Target, Myb-related protein B from Fusarium culmorum (possibly a single domain): MSTRKSTEFRRWTPEEDHLLSEQVSKYTGTISWVAIAQLLRGRSNKDCRNRWMKTKRNWNRGAWTSGENKRLLDAIATHGSSWTSVSEAVGNRSPDQCAKHWTSSLDPDLSREEWTDPEDRILMDAVHLHGRSWKQIAGQYFPNRSTLEIANRAAAMR

Starting design, a 64-residue minibinder: MTKKEKKEFRAQIKLLASLIEQQEKWLEENGIEPGTPEYEAQNRKFYRESRRALVELKKKLEKQ

Folding the sequences together gives this model.
């Protein structure tokens, strides 16, 4: 009788990924991760859901639409910072994409540290000189701001 | 977060939801499609104006 992964880390094989994708494709509505897990030896329903969410090939890669923002906001109101649950509710953005977009663009806490016109000018000049070297720009020009805040502000000004 | 901070956060989220709805309606009414330069420009304006509106709301709530 094998123990539950306590003695070894087990990578997902191409065969497991294929079976996972094949089973997910059979659903037109709510996916039963419990049912799918029964078909993958040694993988829990949580393992299957997390793998599919991480590796789903059709994640949107472009700018967030207003419809996606609406679904993201609603999902956060329901699930808080459970990014896997939020991603599932949004439907077309990965957990990492949801977390990054929230913390960089939508989180109301961003309003506490408004950028001033002088700061914007300094940032534009720094991007012109150093490119997208956010760590260098933060350290040299904005020691009290995170690299994420700086990257987001530069993108917002384009 | 304190009880006051939680109430303020909920008010901010409600305002943000309303602004997102207005943005979505405006984009649809003007036929501006995702992935175009016009959409990106409107998005940048939206994020800037939303931050301004949230700051003004916070100032109003602090005076109460």
């Amino acid at each position: 009788m094998s123990t539950r992964k306590s003695t070894e880390f087990r990578r997902w094989t191409p065969e497991e990924d294929h079976l996972l994708s094949e089973q997910v494709s059979k659903y037109t509505g709510t996916i039963s991760w419990v049912a799918i897990a029964q078909l993958l030896r040694g993988r829990s329903n949580k393992d299957c859901r997390n793998r599919w969410m991480k590796t789903k090939r059709n994640w949107n890669r472009g700018a967030w639409t207003s419809g996606e923002n609406k679904r993201l906001l609603d999902a956060i109101a329901t699930h808080g910072s459970s990014w896997t649950s939020v991603s599932e509710a949004v439907g077309n953005r990965s957990p990492d994409q949801c977390a990054k977009h929230w913390t960089s663009s939508l989180d109301p806490d961003l309003s506490r540290e408004e950028w001033t016109d002088p700061e914007d000018r300094i940032l534009m000049d720094a991007v012109h000189l150093h490119g997208r070297s956010w760590k260098q720009i933060a350290g040299q020009y904005f020691p009290n701001r995170s690299t994420l805040e700086i990257a987001n502000r530069a993108a917002a000004m384009r | 977060m304190t009880k006051k901070e939680k109430k303020e956060f909920r008010a901010q989220i409600k305002l943000l939801a309303s602004l997102i709805e207005q943005q979505e309606k405006w984009l649809e009414e003007n036929g501006i499609e995702p992935g175009t330069p016009e959409y990106e420009a409107q998005n940048r304006k939206f994020y800037r104006e939303s931050r301004r509106a949230l700051v003004e709301l916070k100032k109003k709530l602090e005076k109460q």

The site is mostly helical. It combines a largely polar stretch around target T65, S66 and N69 with the nonpolar L73, L106 and P108, and the binder faces it with two helices joined by a loop. All structures here are computed, and every outcome reflects a predicted interface score, not a measured affinity.

What does N43M do to a helix 2 position that hydrogen-bonds to the backbone of target W64? Predicted binding is weaker, and the binder has no reliable placement. Methionine lacks asparagine's amide, so losing that bond is a plausible cost in this design.

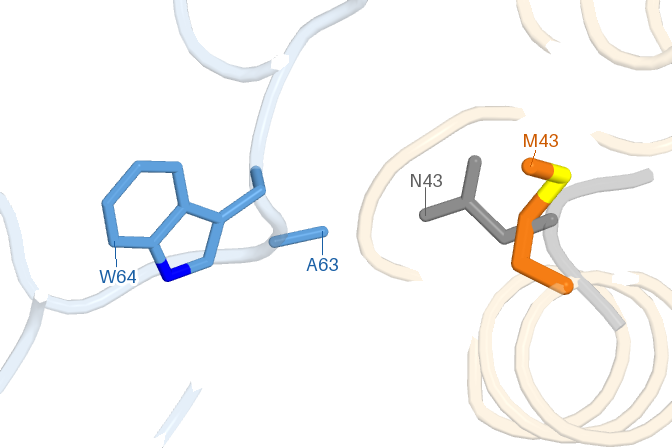
N43M beside target A63 and W64, with the old side chain gray, the new one orange and target residues blue. Throughout, dashed lines are the polar contacts of just the one model drawn; the text follows the consensus of the predictions, so the two can differ.

How does R51A fare, removing a helix 2 arginine that only grazes target S104, S105, L110, S111 and E114? It is expected to reduce affinity, and the pose becomes uncertain. Even light contact from this long, charged side chain may help position the starting binder.

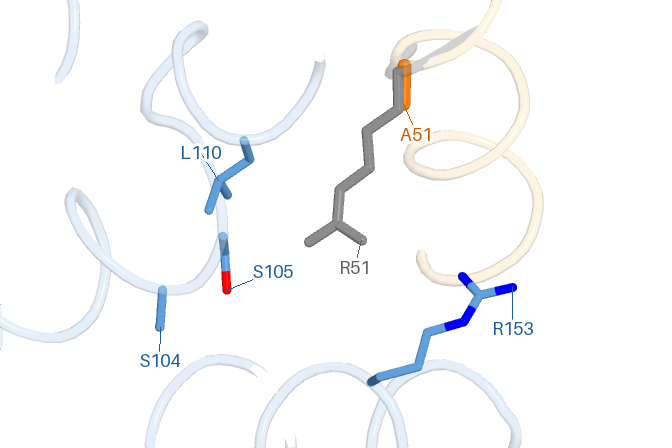
R51A overlaid on the earlier pose, near target S104, S105 and L110.

What about E24K+L27F+N43F+R51K? Binder E24 rests against target S66, L27 brushes it, N43 bonds to the W64 backbone, and R51 skims the region around S105. Predicted binding is much weaker, with no dependable pose. The charge reversal and the lost amide are both suspects, but their effects cannot be separated.

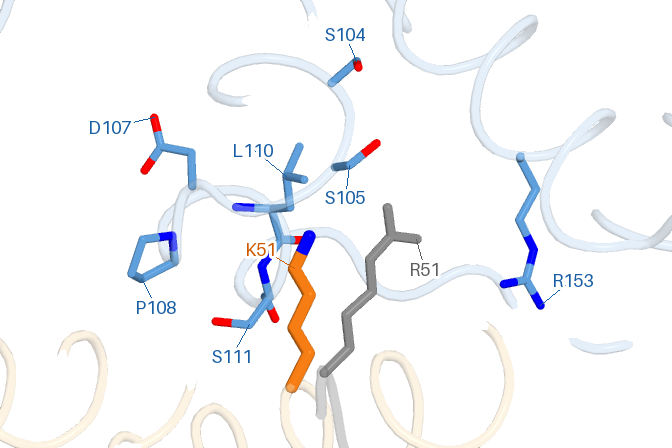
R51K on the earlier pose, near target S105, D107 and L110.

What follows from E21R+E24P+P34M+K58M? Binder E24 meets target S66 and loop residue P34 meets T65, while E21 and K58 have no steady partners. The variant is far inferior by the score and cannot be placed reliably. Proline lacks a backbone NH and may disrupt helix 1, though any of these mutations could contribute.

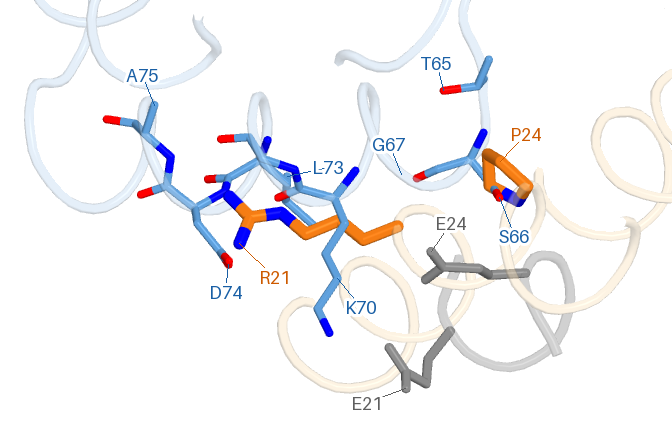
E21R+E24P on the earlier pose, near target S66, G67 and K70.

Does E24D, keeping the charge beside target S66, make a difference? It is predicted to be damaging and leaves the pose unsettled. Aspartate is shorter and less suited to a helix than glutamate, so reach or helix stability may matter here.

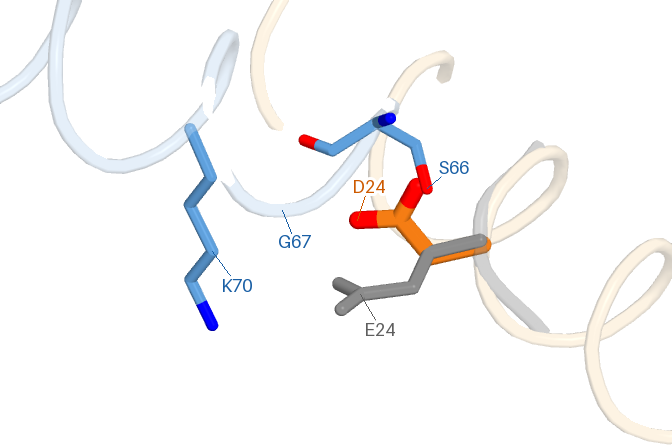
E24D on the earlier pose, beside target S66, G67 and K70.

What does S50A do at a helix 2 position with no consistent target contact? Predicted binding weakens, and no clear pose emerges. Alanine usually suits helices, and the contacts do not explain this result.

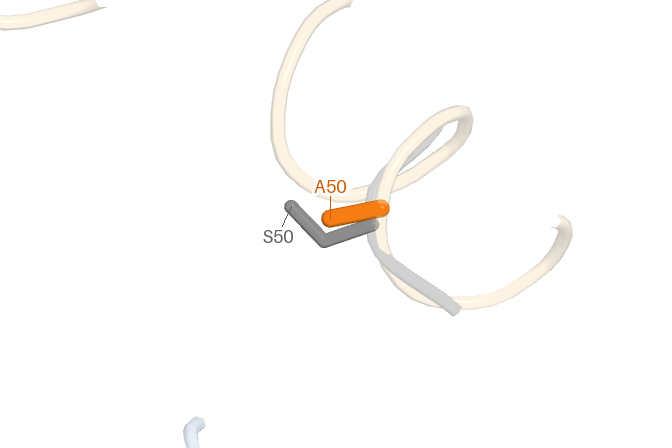
S50A on the earlier pose, with no target residue close enough to draw.

How does I13V+Y39E+Y47F+K58G compare? Binder I13 touches target L73 and P108, and Y39 touches T65 and bonds to the S66 backbone. Binder Y47 hydrogen-bonds to N69 while lying against H101, S105 and L106; K58 has no regular partner. The combination is inferior by the score, with uncertain placement. Losing both tyrosine hydroxyls is one possible reason.

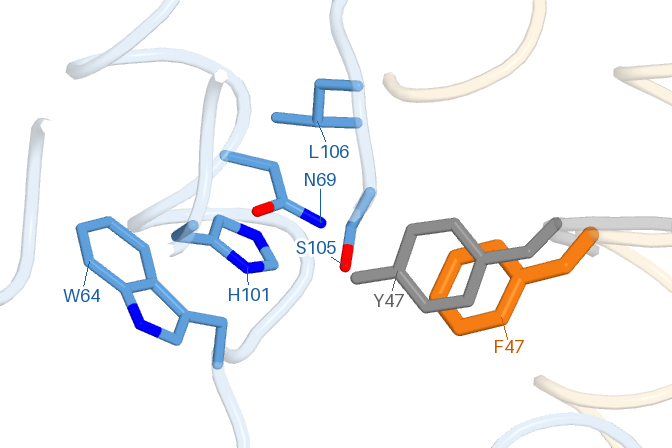
Y47F on the earlier pose, among target N69, H101, S105 and L106.

And Y39A+R44I+Y47F+V55L? This replaces the same tyrosines, along with binder V55, which meets target S111, and R44, which has no steady contact. It is expected to reduce affinity and yields no trustworthy pose. Again the tyrosines' hydrogen bonds may matter, although neither residue is tested alone.

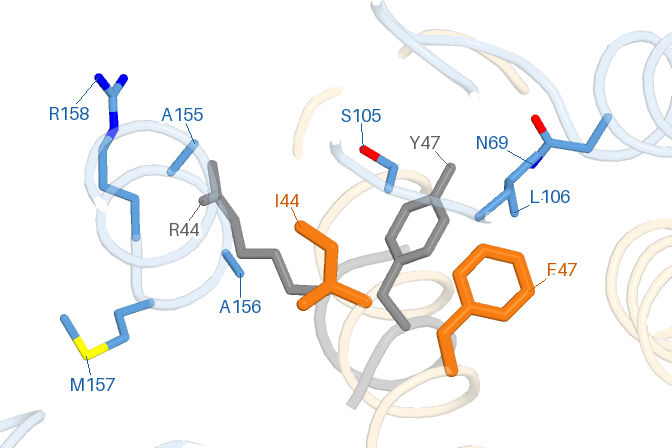
Y47F+R44I on the earlier pose, with target N69, L106 and M157.

What happens with I20A, shrinking a helix 1 side chain that lies against target N69, K70 and L73? Predicted binding is much stronger, and this becomes the working design. A20 still touches N69 and K70. Binder E21 now reaches target K70, Q23 reaches S66, and Y39 gains a hydrogen bond to S66. In exchange, binder F9 and I13 lose target P108, and L16 loses L106. The small methyl group probably lets this part of helix 1 settle closer to the target than branched isoleucine allows.

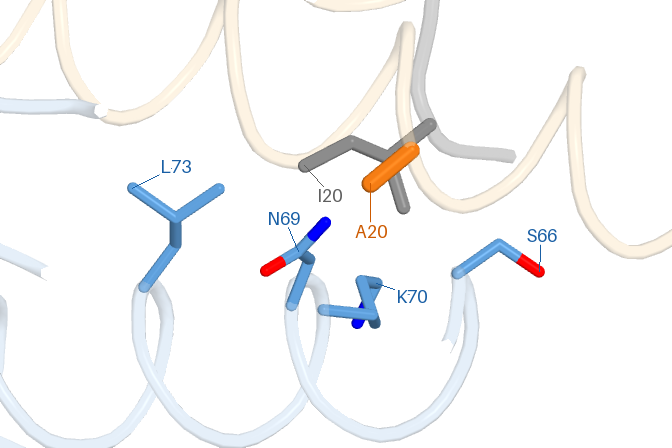
I20A beside target S66, N69, K70 and L73.

What does R10L+N43M+F46W+R51A do to this working design? Binder R10 has no steady partner, N43 bonds to the target W64 backbone, F46 grazes N69 and L106, and R51 now hydrogen-bonds to the backbone of L106 and D107. The set is predicted to be advantageous, and all four mutations are carried forward.

Binder L10 meets target A77, M43 meets S66, W46 rests on L106, and A51 just brushes E114. Binder I13 regains target P108, and K58 bonds to that proline's backbone, while Y39 loses its added S66 bond and Y47 leaves S105 and L106. New nonpolar packing may outweigh the lost hydrogen bonds. N43M and R51A each hurt the starting design's prediction, so their cost is either offset here or dependent on context.

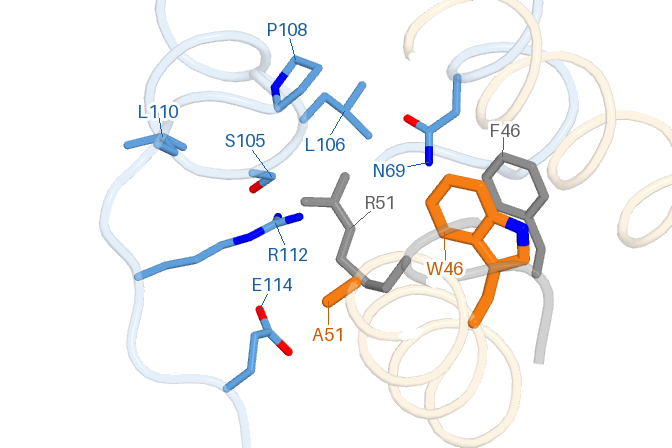
R51A+F46W near target N69, L106 and E114.

Where does L10M+A17T+R48K+L54I lead? Binder L10, A17 and L54 touch target A77, L73 and P108 respectively, while R48 has no lasting contact. Predicted binding is far weaker, without a reliable pose. Threonine and isoleucine branch next to the backbone and may fit these helical contacts poorly, but no single mutation can be blamed.

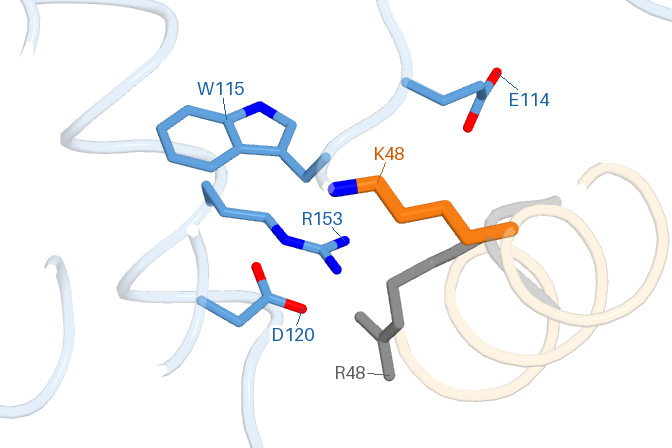
R48K on the earlier pose, near target E114, W115 and D120.

Does K45Q matter, given that this helix 2 lysine has no steady target partner? It is expected to reduce affinity sharply, and placement becomes uncertain. A positive charge is removed, but no lost contact accounts for the drop.

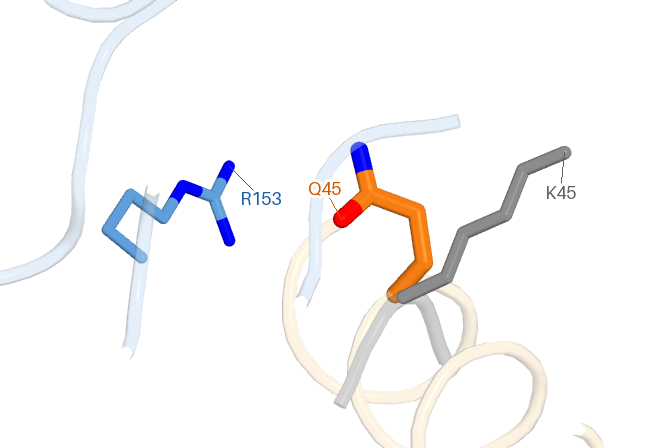
K45Q on the earlier pose, near target R153.

What of E33K, reversing a charge in the binder's loop that makes no consistent target contact? The variant is far inferior by the score, with no convincing pose. The contacts offer no explanation; an effect on loop shape or overall charge is only a guess.

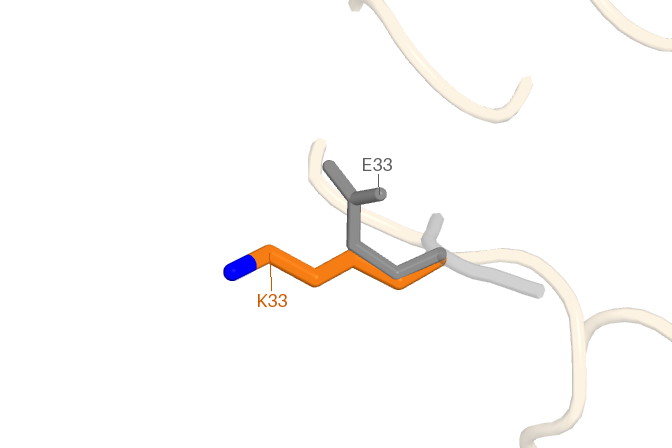
E33K on the earlier pose, with no target residue in drawing range.

How does E8S+Q42A+M43N+A51R fare? Binder E8 and Q42 lack regular partners, M43 touches target S66, and A51 skims E114. The set is predicted to be tolerated, with little change, and is not kept. Binder N43 recovers its bond to the target W64 backbone. R51 bonds to the backbone of S105, L106 and D107 and lies against L106 and L110. Since positions 43 and 51 can revert together, L10, W46 or both may underlie the earlier gain, though neither is isolated.

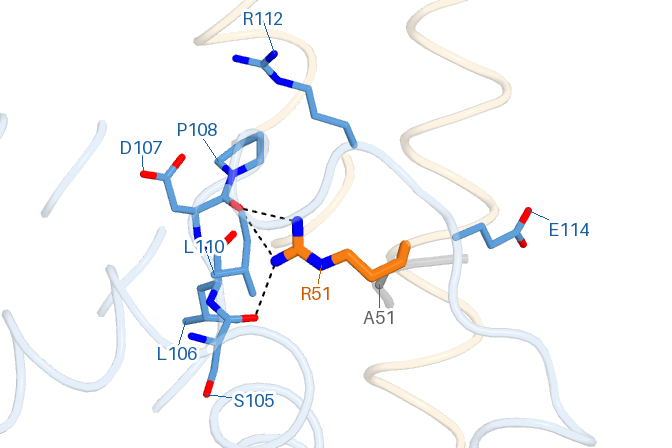
A51R beside target S105, L106, D107 and L110.

What does E40D do, shortening a helix 2 side chain with no steady target contact? Predicted binding is about the same, and the working design stays. D40 also has no partner, while binder Y47 loses a hydrogen bond to target H101. That particular bond may therefore be dispensable.

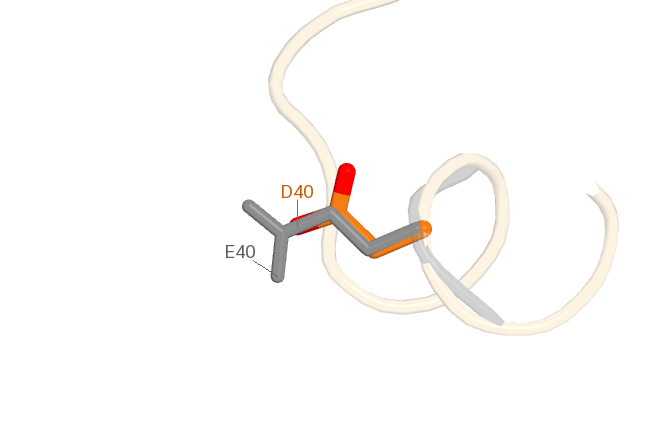
E40D, with no target residue near enough to show.

What comes of L16N+P34N+W46T+R52H? Binder L16, P34 and W46 sit against target L73, T65 and L106 respectively, and R52 forms a salt bridge with D117. The combination is predicted to be severely damaging, leaving no dependable pose. Polar replacements probably suit the target's leucines poorly, and mostly neutral histidine is an unlikely substitute in the salt bridge. Their separate costs are unknown.

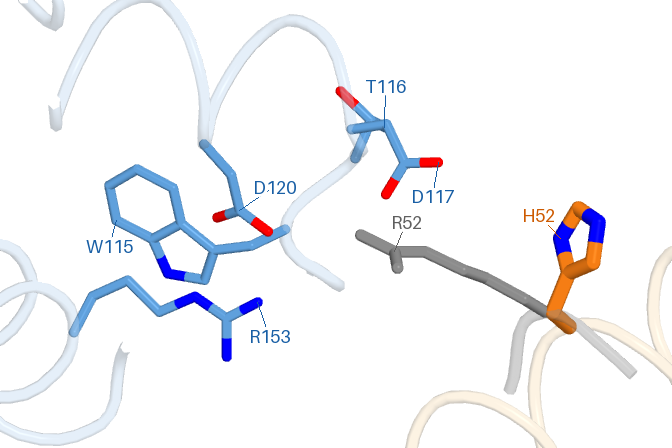
R52H on the earlier pose, near target T116, D117 and D120.

How does the design respond to R44V, at a helix 2 arginine without a consistent partner? Predicted binding is much weaker, and the pose is unresolved. Valine is less favorable in helices, which could contribute, but the contacts supply no reason.

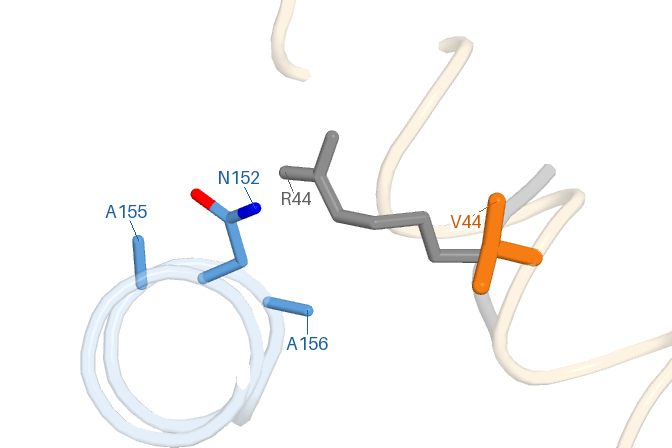
R44V on the earlier pose, near target N152, A155 and A156.

What about E24N, where binder E24 touches target S66 and G67 and hydrogen-bonds to S66 through its own backbone? It is expected to reduce affinity greatly, with no secure placement. Asparagine, like aspartate, is shorter and a poorer helix former than glutamate, so the two results may share a cause beyond charge.

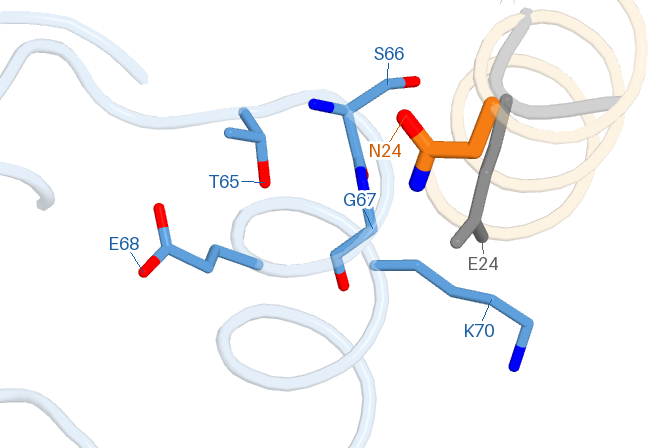
E24N on the earlier pose, beside target S66, G67 and K70.

The best design overall carries R10L+I20A+N43M+F46W+R51A. It is far superior to the start by the score, and its interface is predicted with confidence.

Its sequence: MTKKEKKEFLAQIKLLASLAEQQEKWLEENGIEPGTPEYEAQMRKWYRESARALVELKKKLEKQ

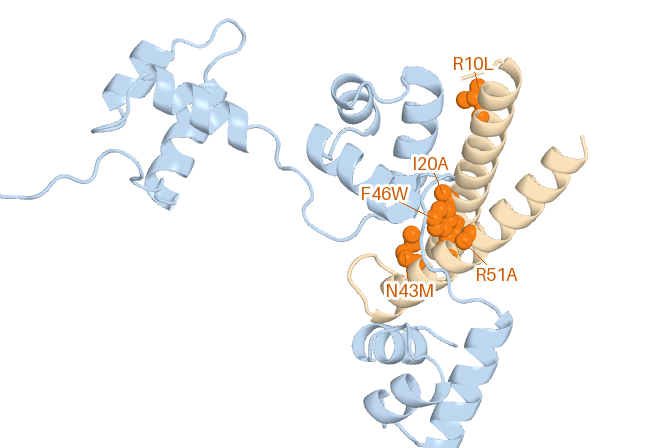
The whole final complex, with the target pale blue, the binder pale orange and side chains that differ from the start as orange spheres.

The predictions favor, most clearly, a small side chain at binder position 20, facing target N69 and K70, with glutamate retained at 24 beside S66 and G67. They also favor nonpolar cover: binder L10 on target A77, I13, L16 and A17 around L73, W46 on L106, and L54 on P108. Polar anchors complete the modelled interface, with binder Y39 bonding to the target S66 backbone, Y47 to N69, and R52 pairing with D117. Support for these nonpolar contacts and anchors comes from combined mutations, so it is less direct.

Binder positions 43 and 51 allow some choice once A20, L10 and W46 are present, accepting either methionine with alanine or asparagine with arginine. The predictions argue against shortening E24, removing both tyrosines, or making the nonpolar face polar. They also favor keeping binder E33, R44, K45 and S50, where single mutations lower predicted affinity despite the absence of steady target contacts.